# Antibody design against a DUF86 domain-containing protein from Nostoc

Target sequence: MTNPEDTMYSLKAEASLQEREIESQLQLAKQLTTQHPELALLYSWSLVEATLRLIAQKEELSLERFDPRYLVKKLAIEGVISKSEYQLLMNALPLRNSIAHGFKTTQITQNSVYELIELTEQLLRSLHTADEAD

Starting antibody Fv, with each chain numbered sequentially: VH: QVQLVQSGSELKKPGASVRISCKASGYSIKFGYSNWVRQAPGQGLEWMGWILAREGKRTYAQAFTGRFVFSLDTSVNTAYLQINSLEAGDTAVYYCARSLHFSPNYLDYWGQGTLVTVSS VL: QSALTQPPSASGSPGQSVTISCTGTSSDIGGYDGVSWYQQHPGSAPKLIIYEVSKRASGVPDRFSGSKSGNTASLTVSGLQAEDEADYYCSSGASGDRIVFGGGTKLTVL

Predicted complex (target, then binder):
């Protein structure tokens, strides 16, 4: 997992490994979506939440609470996410909570899962684009 | 803590170009809109448009769809307005202003303004 | 063309209240939940004072208040002070992913 070369860049390298891990897991979430949309929703939520926490860490935003509702509201206030992205996340959170508690739901569509995946990809790109001119 | 600092005043001849910079500190320009607002001498505020770094999207108000170009350099946290083929009617103060991605429709921090004077 | 109509001037004596109107249409003020007001002193950049119709920006005294009814927004400055003499602009989101400004109101403190 770690080697001597990585020690010189440990903080940057560690963040890059987390980002690449999320990217690879997004591909797995896409594969799950057609056959296992409830599992794919849970997984996609975990990936978007991890990405939001990485952004908060990189931008040195203090997170006073751990709950996902606070996280989403905090990042909306800080301007990380748009109003439509906020609404998408706030619509998905109750569905994720229902599945996590073992309740059946018929409200999950493949499109709603793909929307979470696409948002996660967009947010990951924002972590990489700090130094480029438009 | 949030601050927008613009480049200095410019005196130009018709037909020239000008590039105005707007350097931000205390926040990252990739998390919001960089807005441009024009104010001709003795006149009101005109919204020229905005650029959003995260999505690479530019919107220009109709009057500004030709000779005006918005750009960003996130590596130096700076927004730019370029005005090409300057006309005497471009004489104005140009402001940059921030709005957040979540709430784009109000401008919470403004640069000090850059006076561009176009005369023969 | 200005999309929002403001009176060109308003005035009041120290300690009085003044209300500045801002009238638009259903495609801006009437259709959007965010009206903002800006104060501009001579030689200075505009400063946000009211956002989302009635919320005061940080550091703005509570004598500034905003409201909206239909297509008309209002800024009220109560307890007028000499430093309130400035130009005031309303603004709204508008259809087509745009912002529009009012023409501005010069507030004079007598």
């Amino acid at each position: 997992m770690t080697n001597p070369e990585d020690t010189m860049y440990s903080l940057k390298a560690e963040a890059s490994l987390q980002e690449r891990e999320i990217e690879s897991q997004l591909q797995l979430a896409k594969q799950l979506t057609t056959q296992h949309p409830e599992l794919a929703l849970l997984y996609s939520w975990s990936l978007v939440e991890a990405t939001l926490r990485l952004i908060a860490q990189k931008e040195e935003l203090s997170l006073e609470r751990f709950d996902p509702r606070y996280l989403v509201k905090k990042l909306a206030i800080e301007g990380v996410i748009s109003k439509s992205e906020y609404q998408l996340l706030m619509n998905a959170l109750p569905l994720r909570n229902s599945i996590a508690h073992g309740f059946k739901t018929t409200q999950i569509t493949q499109n709603s899962v793909y929307e979470l995946i696409e948002l996660t990809e967009q947010l990951l790109r924002s972590l990489h684009t700090a130094d480029e001119a438009d | 803590q949030v601050q927008l600092v613009q480049s200095g005043s410019e005196l130009k001849k018709p037909g020239a170009s000008v590039r105005i910079s707007c350097k931000a500190s205390g926040y990252s320009i990739k998390f919001g809109y960089s807005n441009w607002v024009r104010q001709a001498p003795g006149q009101g505020l005109e919204w020229m448009g905005w650029i959003l770094a995260r999505e690479g999207k530019r919107t220009y108000a109709q009057a500004f769809t030709g000779r005006f170009v918005f750009s960003l350099d996130t590596s130096v946290n700076t927004a730019y307005l370029q005005i090409n083929s300057l006309e005497a009617g471009d004489t104005a103060v140009y402001y940059c202003a921030r709005s957040l991605h979540f709430s784009p429709n109000y401008l919470d921090y403004w640069g000090q303004g850059t006076l561009v004077t176009v005369s023969s | 063309q200005s999309a929002l109509t403001q009176p060109p001037s308003a005035s009041g004596s120290p300690g009085q209240s003044v209300t500045i109107s801002c009238t638009g249409t259903s495609s801006d003020i009437g259709g959007y939940d965010g009206v903002s007001w800006y104060q501009q002193h001579p030689g200075s950049a505009p400063k946000l004072i009211i956002y989302e119709v009635s919320k005061r920006a940080s550091g703005v005294p509570d004598r500034f208040s905003g409201s909206k009814s239909g297509n008309t927004a209002s800024l009220t400055v109560s307890g007028l002070q000499a430093e309130d003499e400035a130009d005031y602009y309303c603004s709204s989101g508008a259809s087509g992913d745009r912002i529009v400004f009012g023409g501005g109101t010069k507030l004079t403190v007598l």

All structures here are predicted, and every verdict on binding is computed from them rather than measured.

## CDR-H3 and CDR-H2

Heavy F102, in CDR-H3, rests against target A76, S82, K83 and Y86. What follows from F to L at position 102? The modelled interaction gets much weaker, and no reliable pose emerges. Leucine is still hydrophobic, so this patch probably needs the broad, flat ring of phenylalanine. The starting sequence remains the working design.

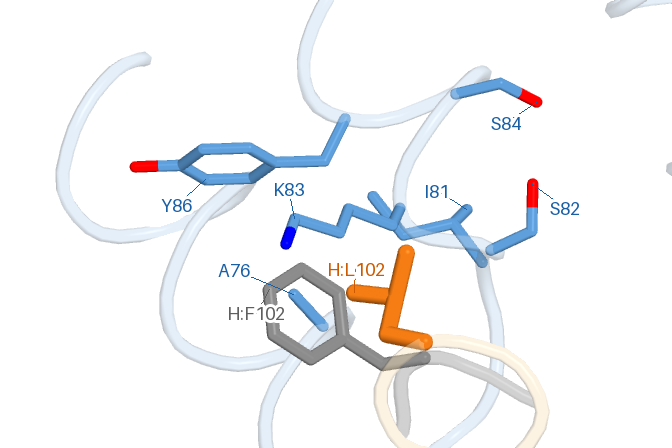
Heavy F to L at position 102, laid onto the earlier pose near target A76, K83 and Y86, with the old side chain gray, the new one orange and target residues blue. These views use one predicted model apiece and draw its polar contacts as dashes; the text counts only contacts that most of the models share.

Nearby, heavy L100 lies against target G79. How does L to N at position 100 fare? It performs about the same in silico and is not adopted. Asparagine only grazes target A76 through G79, and a salt bridge between light D33 and target K83 disappears. The hydrophobic bulk of leucine seems to contribute little here.

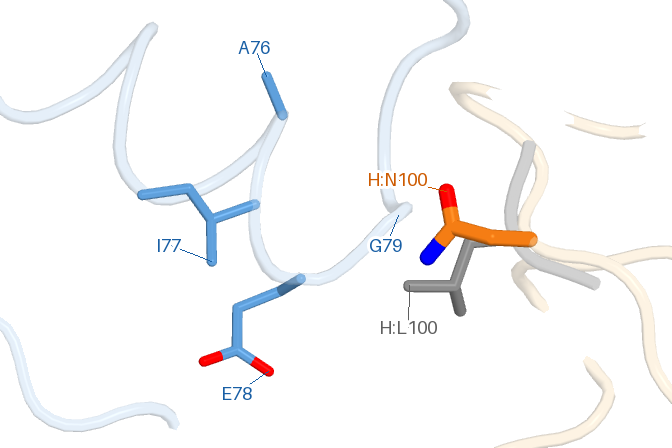
Heavy L to N at position 100, beside target A76, I77, E78 and G79.

In CDR-H2, heavy R54 forms a salt bridge with target E85, hydrogen bonds to the V80 backbone and leans on S126. What does R to Y at position 54 do? It is predicted to destabilize the complex severely, leaving the antibody without a dependable placement, and is dropped. Tyrosine has no charge to pair with E85, and its rigid ring probably cannot reach several partners as arginine does.

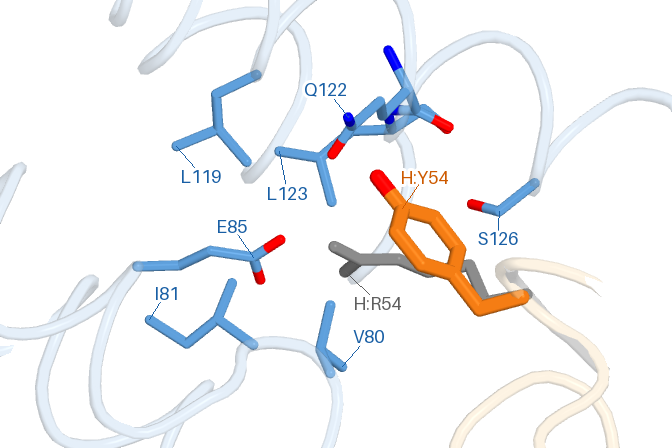
Heavy R to Y at position 54, laid onto the earlier pose near target V80, E85 and S126.

## CDR-H1 and its partners in CDR-H3

Heavy K30, in CDR-H1, makes a salt bridge with target E59 and a hydrogen bond to the S126 backbone. What happens with K to G at position 30? The candidate underperforms badly in silico, with no trustworthy pose, and is discarded. Having no side chain probably costs the loop its hold on the target helices, and glycine may also make it floppier.

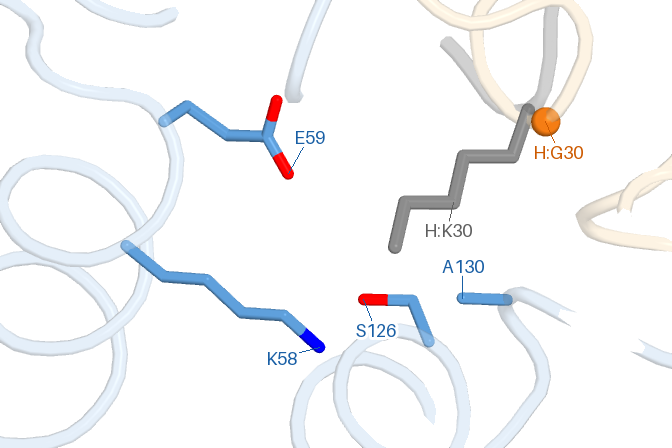
Heavy K to G at position 30, laid onto the earlier pose near target E59 and S126.

Heavy S28 only brushes target E59, heavy G32 has no steady contact, and heavy L100 sits against target G79. What comes of combining S to R at position 28, G to R at position 32 and L to N at position 100? The modelled interaction gets stronger, and this candidate becomes the working design.

Heavy R28 packs against target E59, while heavy R32 forms a salt bridge with it and hydrogen bonds to the target E78 backbone. Heavy N100 stays against target G79, and heavy H101 and F102 gain hydrogen bonds to the target backbone from G79 to I81. The salt bridges from heavy K30 and light D33 are lost. Since the substitution at 100 was neutral alone, the arginines plausibly help by complementing this acidic patch, though neither is tested separately.

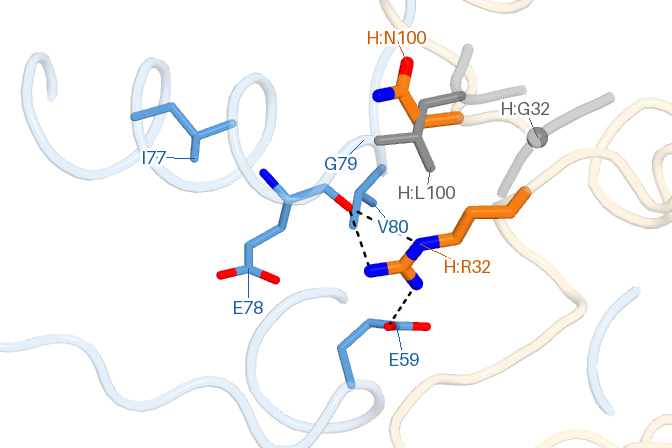
Heavy G to R at position 32 and L to N at position 100, near target E59, E78 and G79.

Heavy R28 and R32 now engage target E59, and heavy N100 touches target G79. What about R to S at position 28, R to W at position 32 and N to L at position 100? Together they are predicted to destabilize the complex greatly, and the working design stands. No credible pose is found. This candidate is the starting sequence with tryptophan replacing glycine at 32, which suggests that the bulky ring fits poorly there, besides offering E59 no charge.

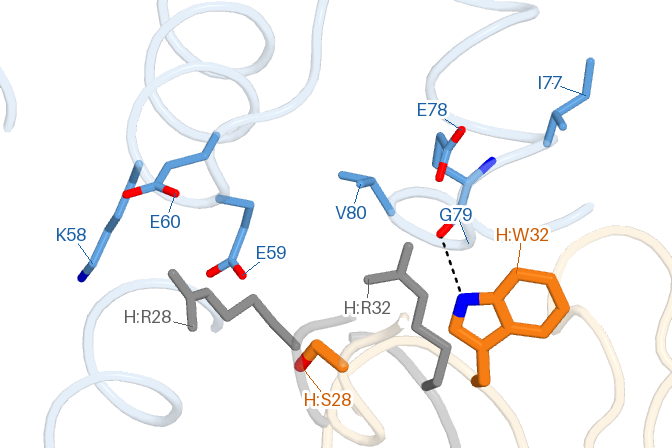
Heavy R to W at position 32 and R to S at position 28, near target K58, E59 and E78.

Heavy R32 holds target E59 and E78, while heavy H101 hydrogen bonds to the backbone of target G79 and V80 and packs against I81 and S82. How do R to S at position 32 and H to F at position 101 fare? The pair falls far short in silico, gives no convincing pose and is set aside. Serine cannot form the salt bridge and phenylalanine lacks histidine's polar nitrogens, so either could be responsible.

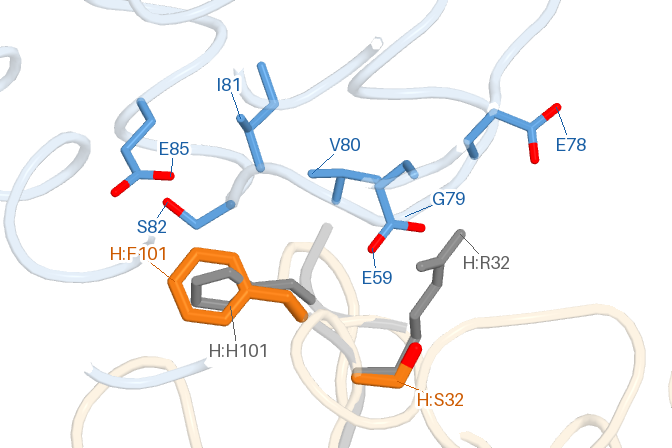
Heavy H to F at position 101 and R to S at position 32, laid onto the earlier pose near target E59, V80 and S82.

Heavy F31 nestles against target I55, E59 and V80. What is the effect of F to G at position 31? The modelled interaction weakens sharply, the placement becomes uncertain, and the substitution is not kept. The ring probably serves as a hydrophobic anchor between I55 and V80, a space that glycine would leave empty.

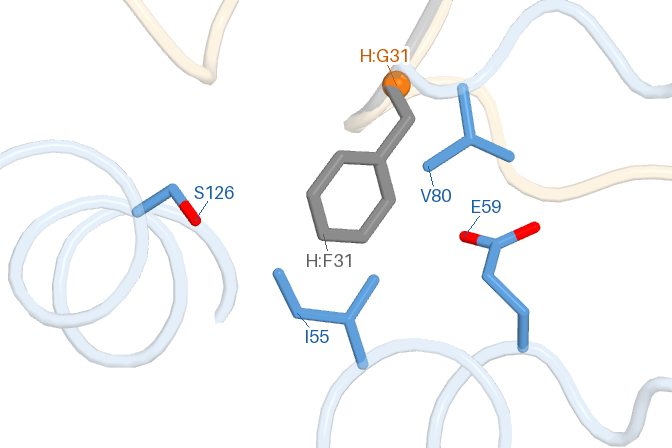
Heavy F to G at position 31, laid onto the earlier pose near target I55, E59 and V80.

In the working design, heavy K30 rests on target A130, heavy F31 on target I55, E59 and V80, and heavy N100 on target G79. What results from K to Y at position 30, F to T at position 31 and N to H at position 100? This candidate underperforms by a wide margin in silico and is rejected. No reliable pose remains. Shrinking residue 31 is a likely cause, given the glycine result, but the other two substitutions may contribute.

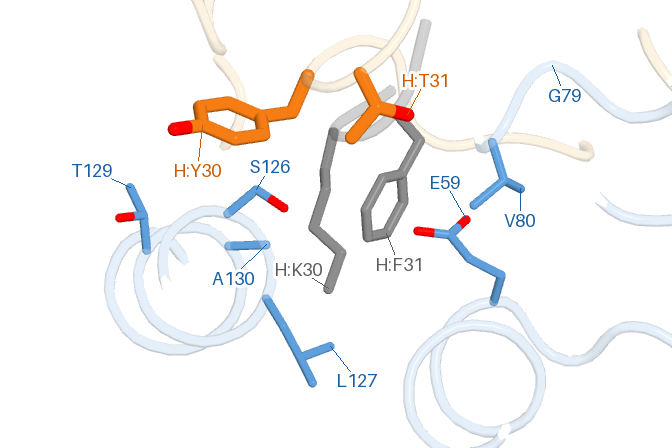
Heavy K to Y at position 30 and F to T at position 31, near target E59, V80, S126 and A130.

## CDR-H3 and the margins of the interface

Heavy H101 runs along the target from G79 to S82, making hydrogen bonds and packing contacts. What does H to G at position 101 bring? A large destabilization of the complex is predicted, with no dependable pose, so histidine stays. Glycine can still make backbone hydrogen bonds, but it loses the ring's packing and probably holds the loop less firmly.

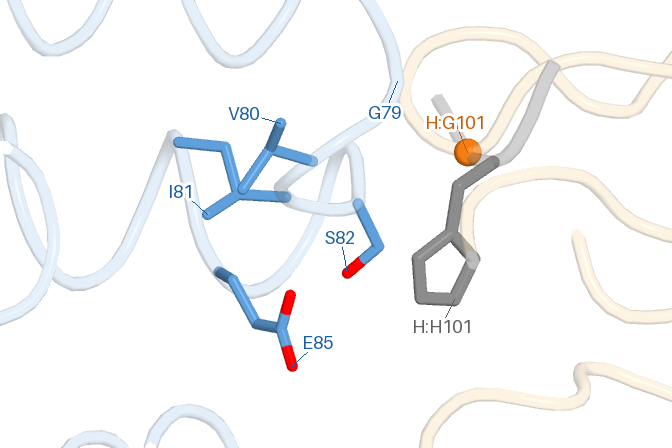
Heavy H to G at position 101, beside target G79, V80, I81 and S82.

Heavy Y27, in CDR-H1, has no lasting contact with the target. How does Y to T at position 27 turn out? The candidate outperforms the working design in silico and replaces it. Threonine makes no steady contact either, and heavy H101 loses its hydrogen bond to target V80. The contacts do not explain the gain, though a change in loop shape is possible.

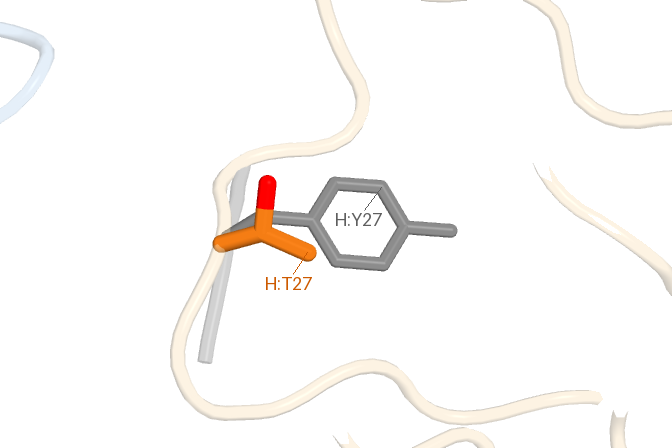
Heavy Y to T at position 27, with no target residue close enough to be drawn.

Heavy F102 now packs against target A76, K83 and Y86 and shares a backbone hydrogen bond with I81. What does F to L at position 102 do in this setting? Once more the modelled interaction is far weaker and the pose unreliable, so phenylalanine is retained. The changes made elsewhere apparently cannot compensate for losing the ring.

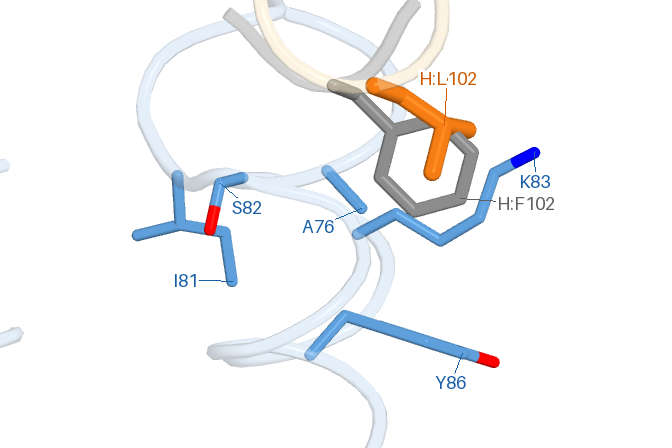
Heavy F to L at position 102, laid onto the earlier pose near target A76, I81, K83 and Y86.

Heavy K30 now hydrogen bonds to the backbone of target S126, L127 and T129 and packs on T129. Heavy E55, in CDR-H2, sits near the like-charged target E85. What follows from K to I at position 30 with E to M at position 55? The pair is predicted to stabilize the complex and joins the working design.

Heavy I30 packs against target S126 and T129, heavy M55 meets target Q122, and a contact between heavy D73 and target A133 is lost. Relief of charge repulsion and a snug fit on the helix may both help, but their shares cannot be separated. Position 30 apparently needs a side chain more than it needs a charge.

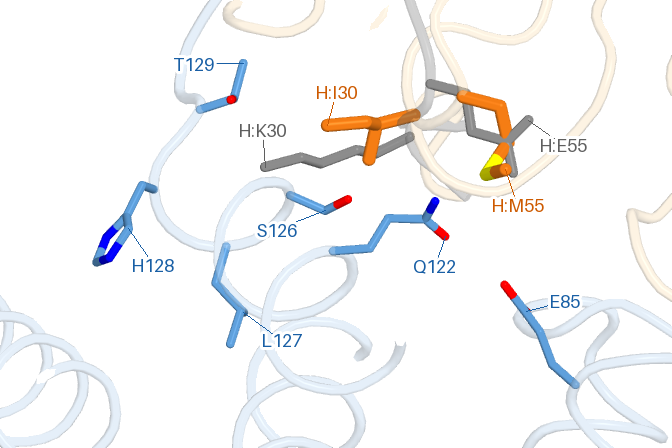
Heavy K to I at position 30 and E to M at position 55, near target E85, Q122, S126 and T129.

## CDR-H3 and the hydrophobic contact of CDR-H1

Heavy N100 lies on target G79, while heavy H101 pairs with the G79 backbone and packs against target I81 and S82. What happens with N to P at position 100 and H to D at position 101? The modelled interaction becomes much weaker, no convincing pose appears, and neither is kept. Proline may distort the loop, aspartate may be repelled by nearby target E85, or both.

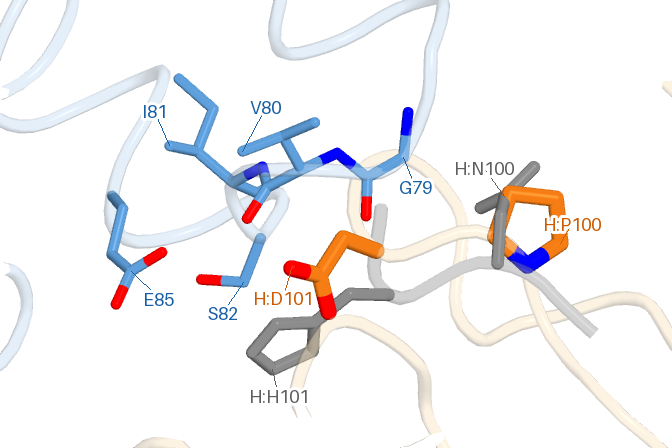
Heavy H to D at position 101 and N to P at position 100, near target G79, S82 and E85.

With heavy H101 still against target G79, I81 and S82, how does H to G at position 101 fare in the current working design? It underperforms in silico, less drastically than before, and is not adopted. Glycine keeps the backbone hydrogen bond to G79 but loses the packing on I81 and S82. The side chain therefore seems to matter even when the backbone pairing survives.

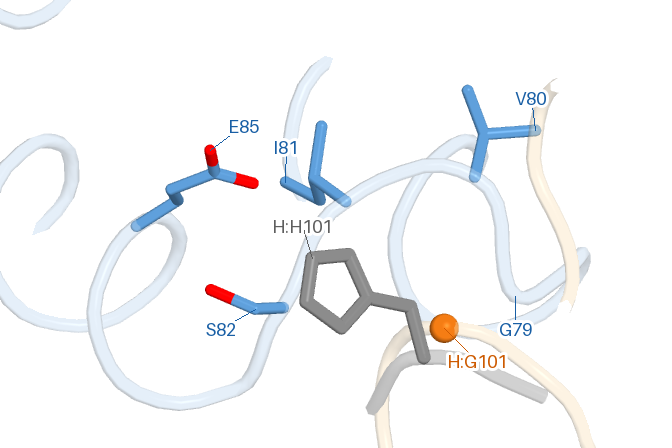
Heavy H to G at position 101, near target G79, I81 and S82.

Further along CDR-H3, heavy N105 makes no steady contact with the target. What is the result of N to Y at position 105? The modelled interaction strengthens, and tyrosine enters the working design. It too stays clear of the target, so the contacts offer no explanation. The ring might brace the loop from within the antibody.

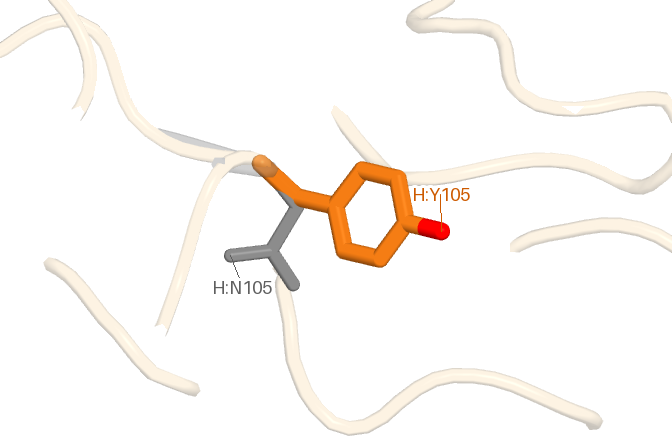
Heavy N to Y at position 105, with no target residue near enough to be shown.

Heavy F31 packs against target I55, E59, V80 and S126. Heavy F102 covers target A76, K83 and Y86 and pairs with the I81 backbone. What comes of F to W at position 31 with F to L at position 102? The candidate is predicted to destabilize the complex severely, yields no trustworthy pose and is discarded. Leucine at 102 was already very damaging alone, so this says little about tryptophan at 31.

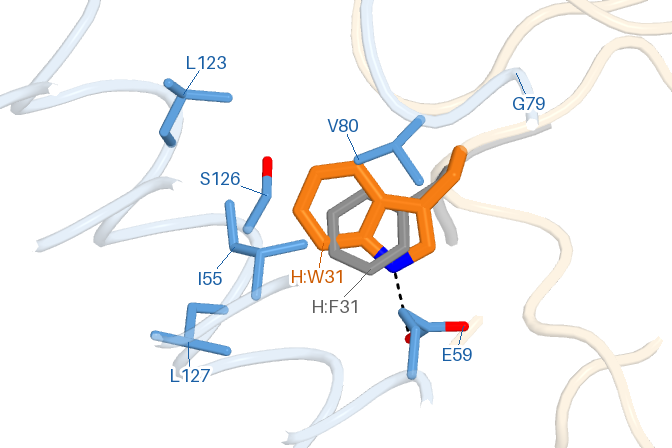
Heavy F to W at position 31, near target I55, E59, V80 and S126.

## What this target wants from a binder

The best design carries heavy T27, R28, I30, R32, M55, N100 and Y105, with the light chain unchanged. It far outperforms the starting antibody in silico, and its interface is predicted with confidence.

Its sequence: VH: QVQLVQSGSELKKPGASVRISCKASGTRIIFRYSNWVRQAPGQGLEWMGWILARMGKRTYAQAFTGRFVFSLDTSVNTAYLQINSLEAGDTAVYYCARSNHFSPYYLDYWGQGTLVTVSS VL: QSALTQPPSASGSPGQSVTISCTGTSSDIGGYDGVSWYQQHPGSAPKLIIYEVSKRASGVPDRFSGSKSGNTASLTVSGLQAEDEADYYCSSGASGDRIVFGGGTKLTVL

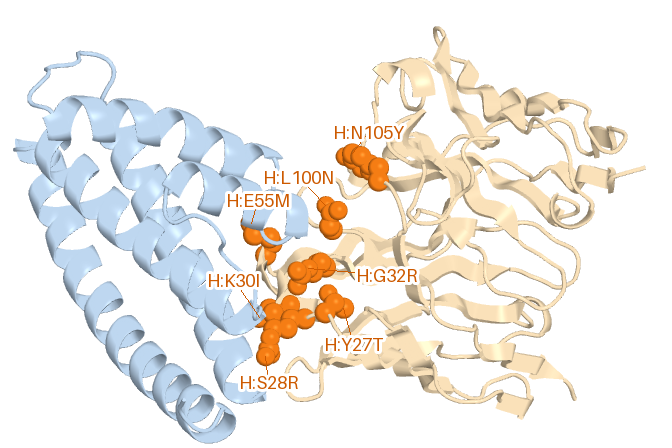
The whole final complex, with the target pale blue, the binder pale orange and side chains that differ from the start as orange spheres.

The predictions favor a heavy-chain grip around the target loop from G79 to S82, flanked by two phenylalanines: heavy F31 against target I55 and V80, and heavy F102 against target A76, K83 and Y86. Between them, histidine is preferred at heavy 101, packing on target I81 and S82 while the CDR-H3 backbone pairs with the target's.

They also favor arginines facing the target's acidic residues. Heavy R54 pairs with target E85 and hydrogen bonds to V80 and Q122, heavy R32 pairs with target E59, and heavy R28 reaches target D134 despite lying near the like-charged K58. Heavy 30 accommodates isoleucine against the target's S126 helix, together with an uncharged residue at 55, while heavy 100 accepts leucine or asparagine. Heavy T27 and Y105 help in the models without steady target contact.

The predictions argue against glycine at heavy 30, 31 or 101, leucine at 102, tyrosine at 54 and tryptophan at 32, and probably against acidic side chains near target E85.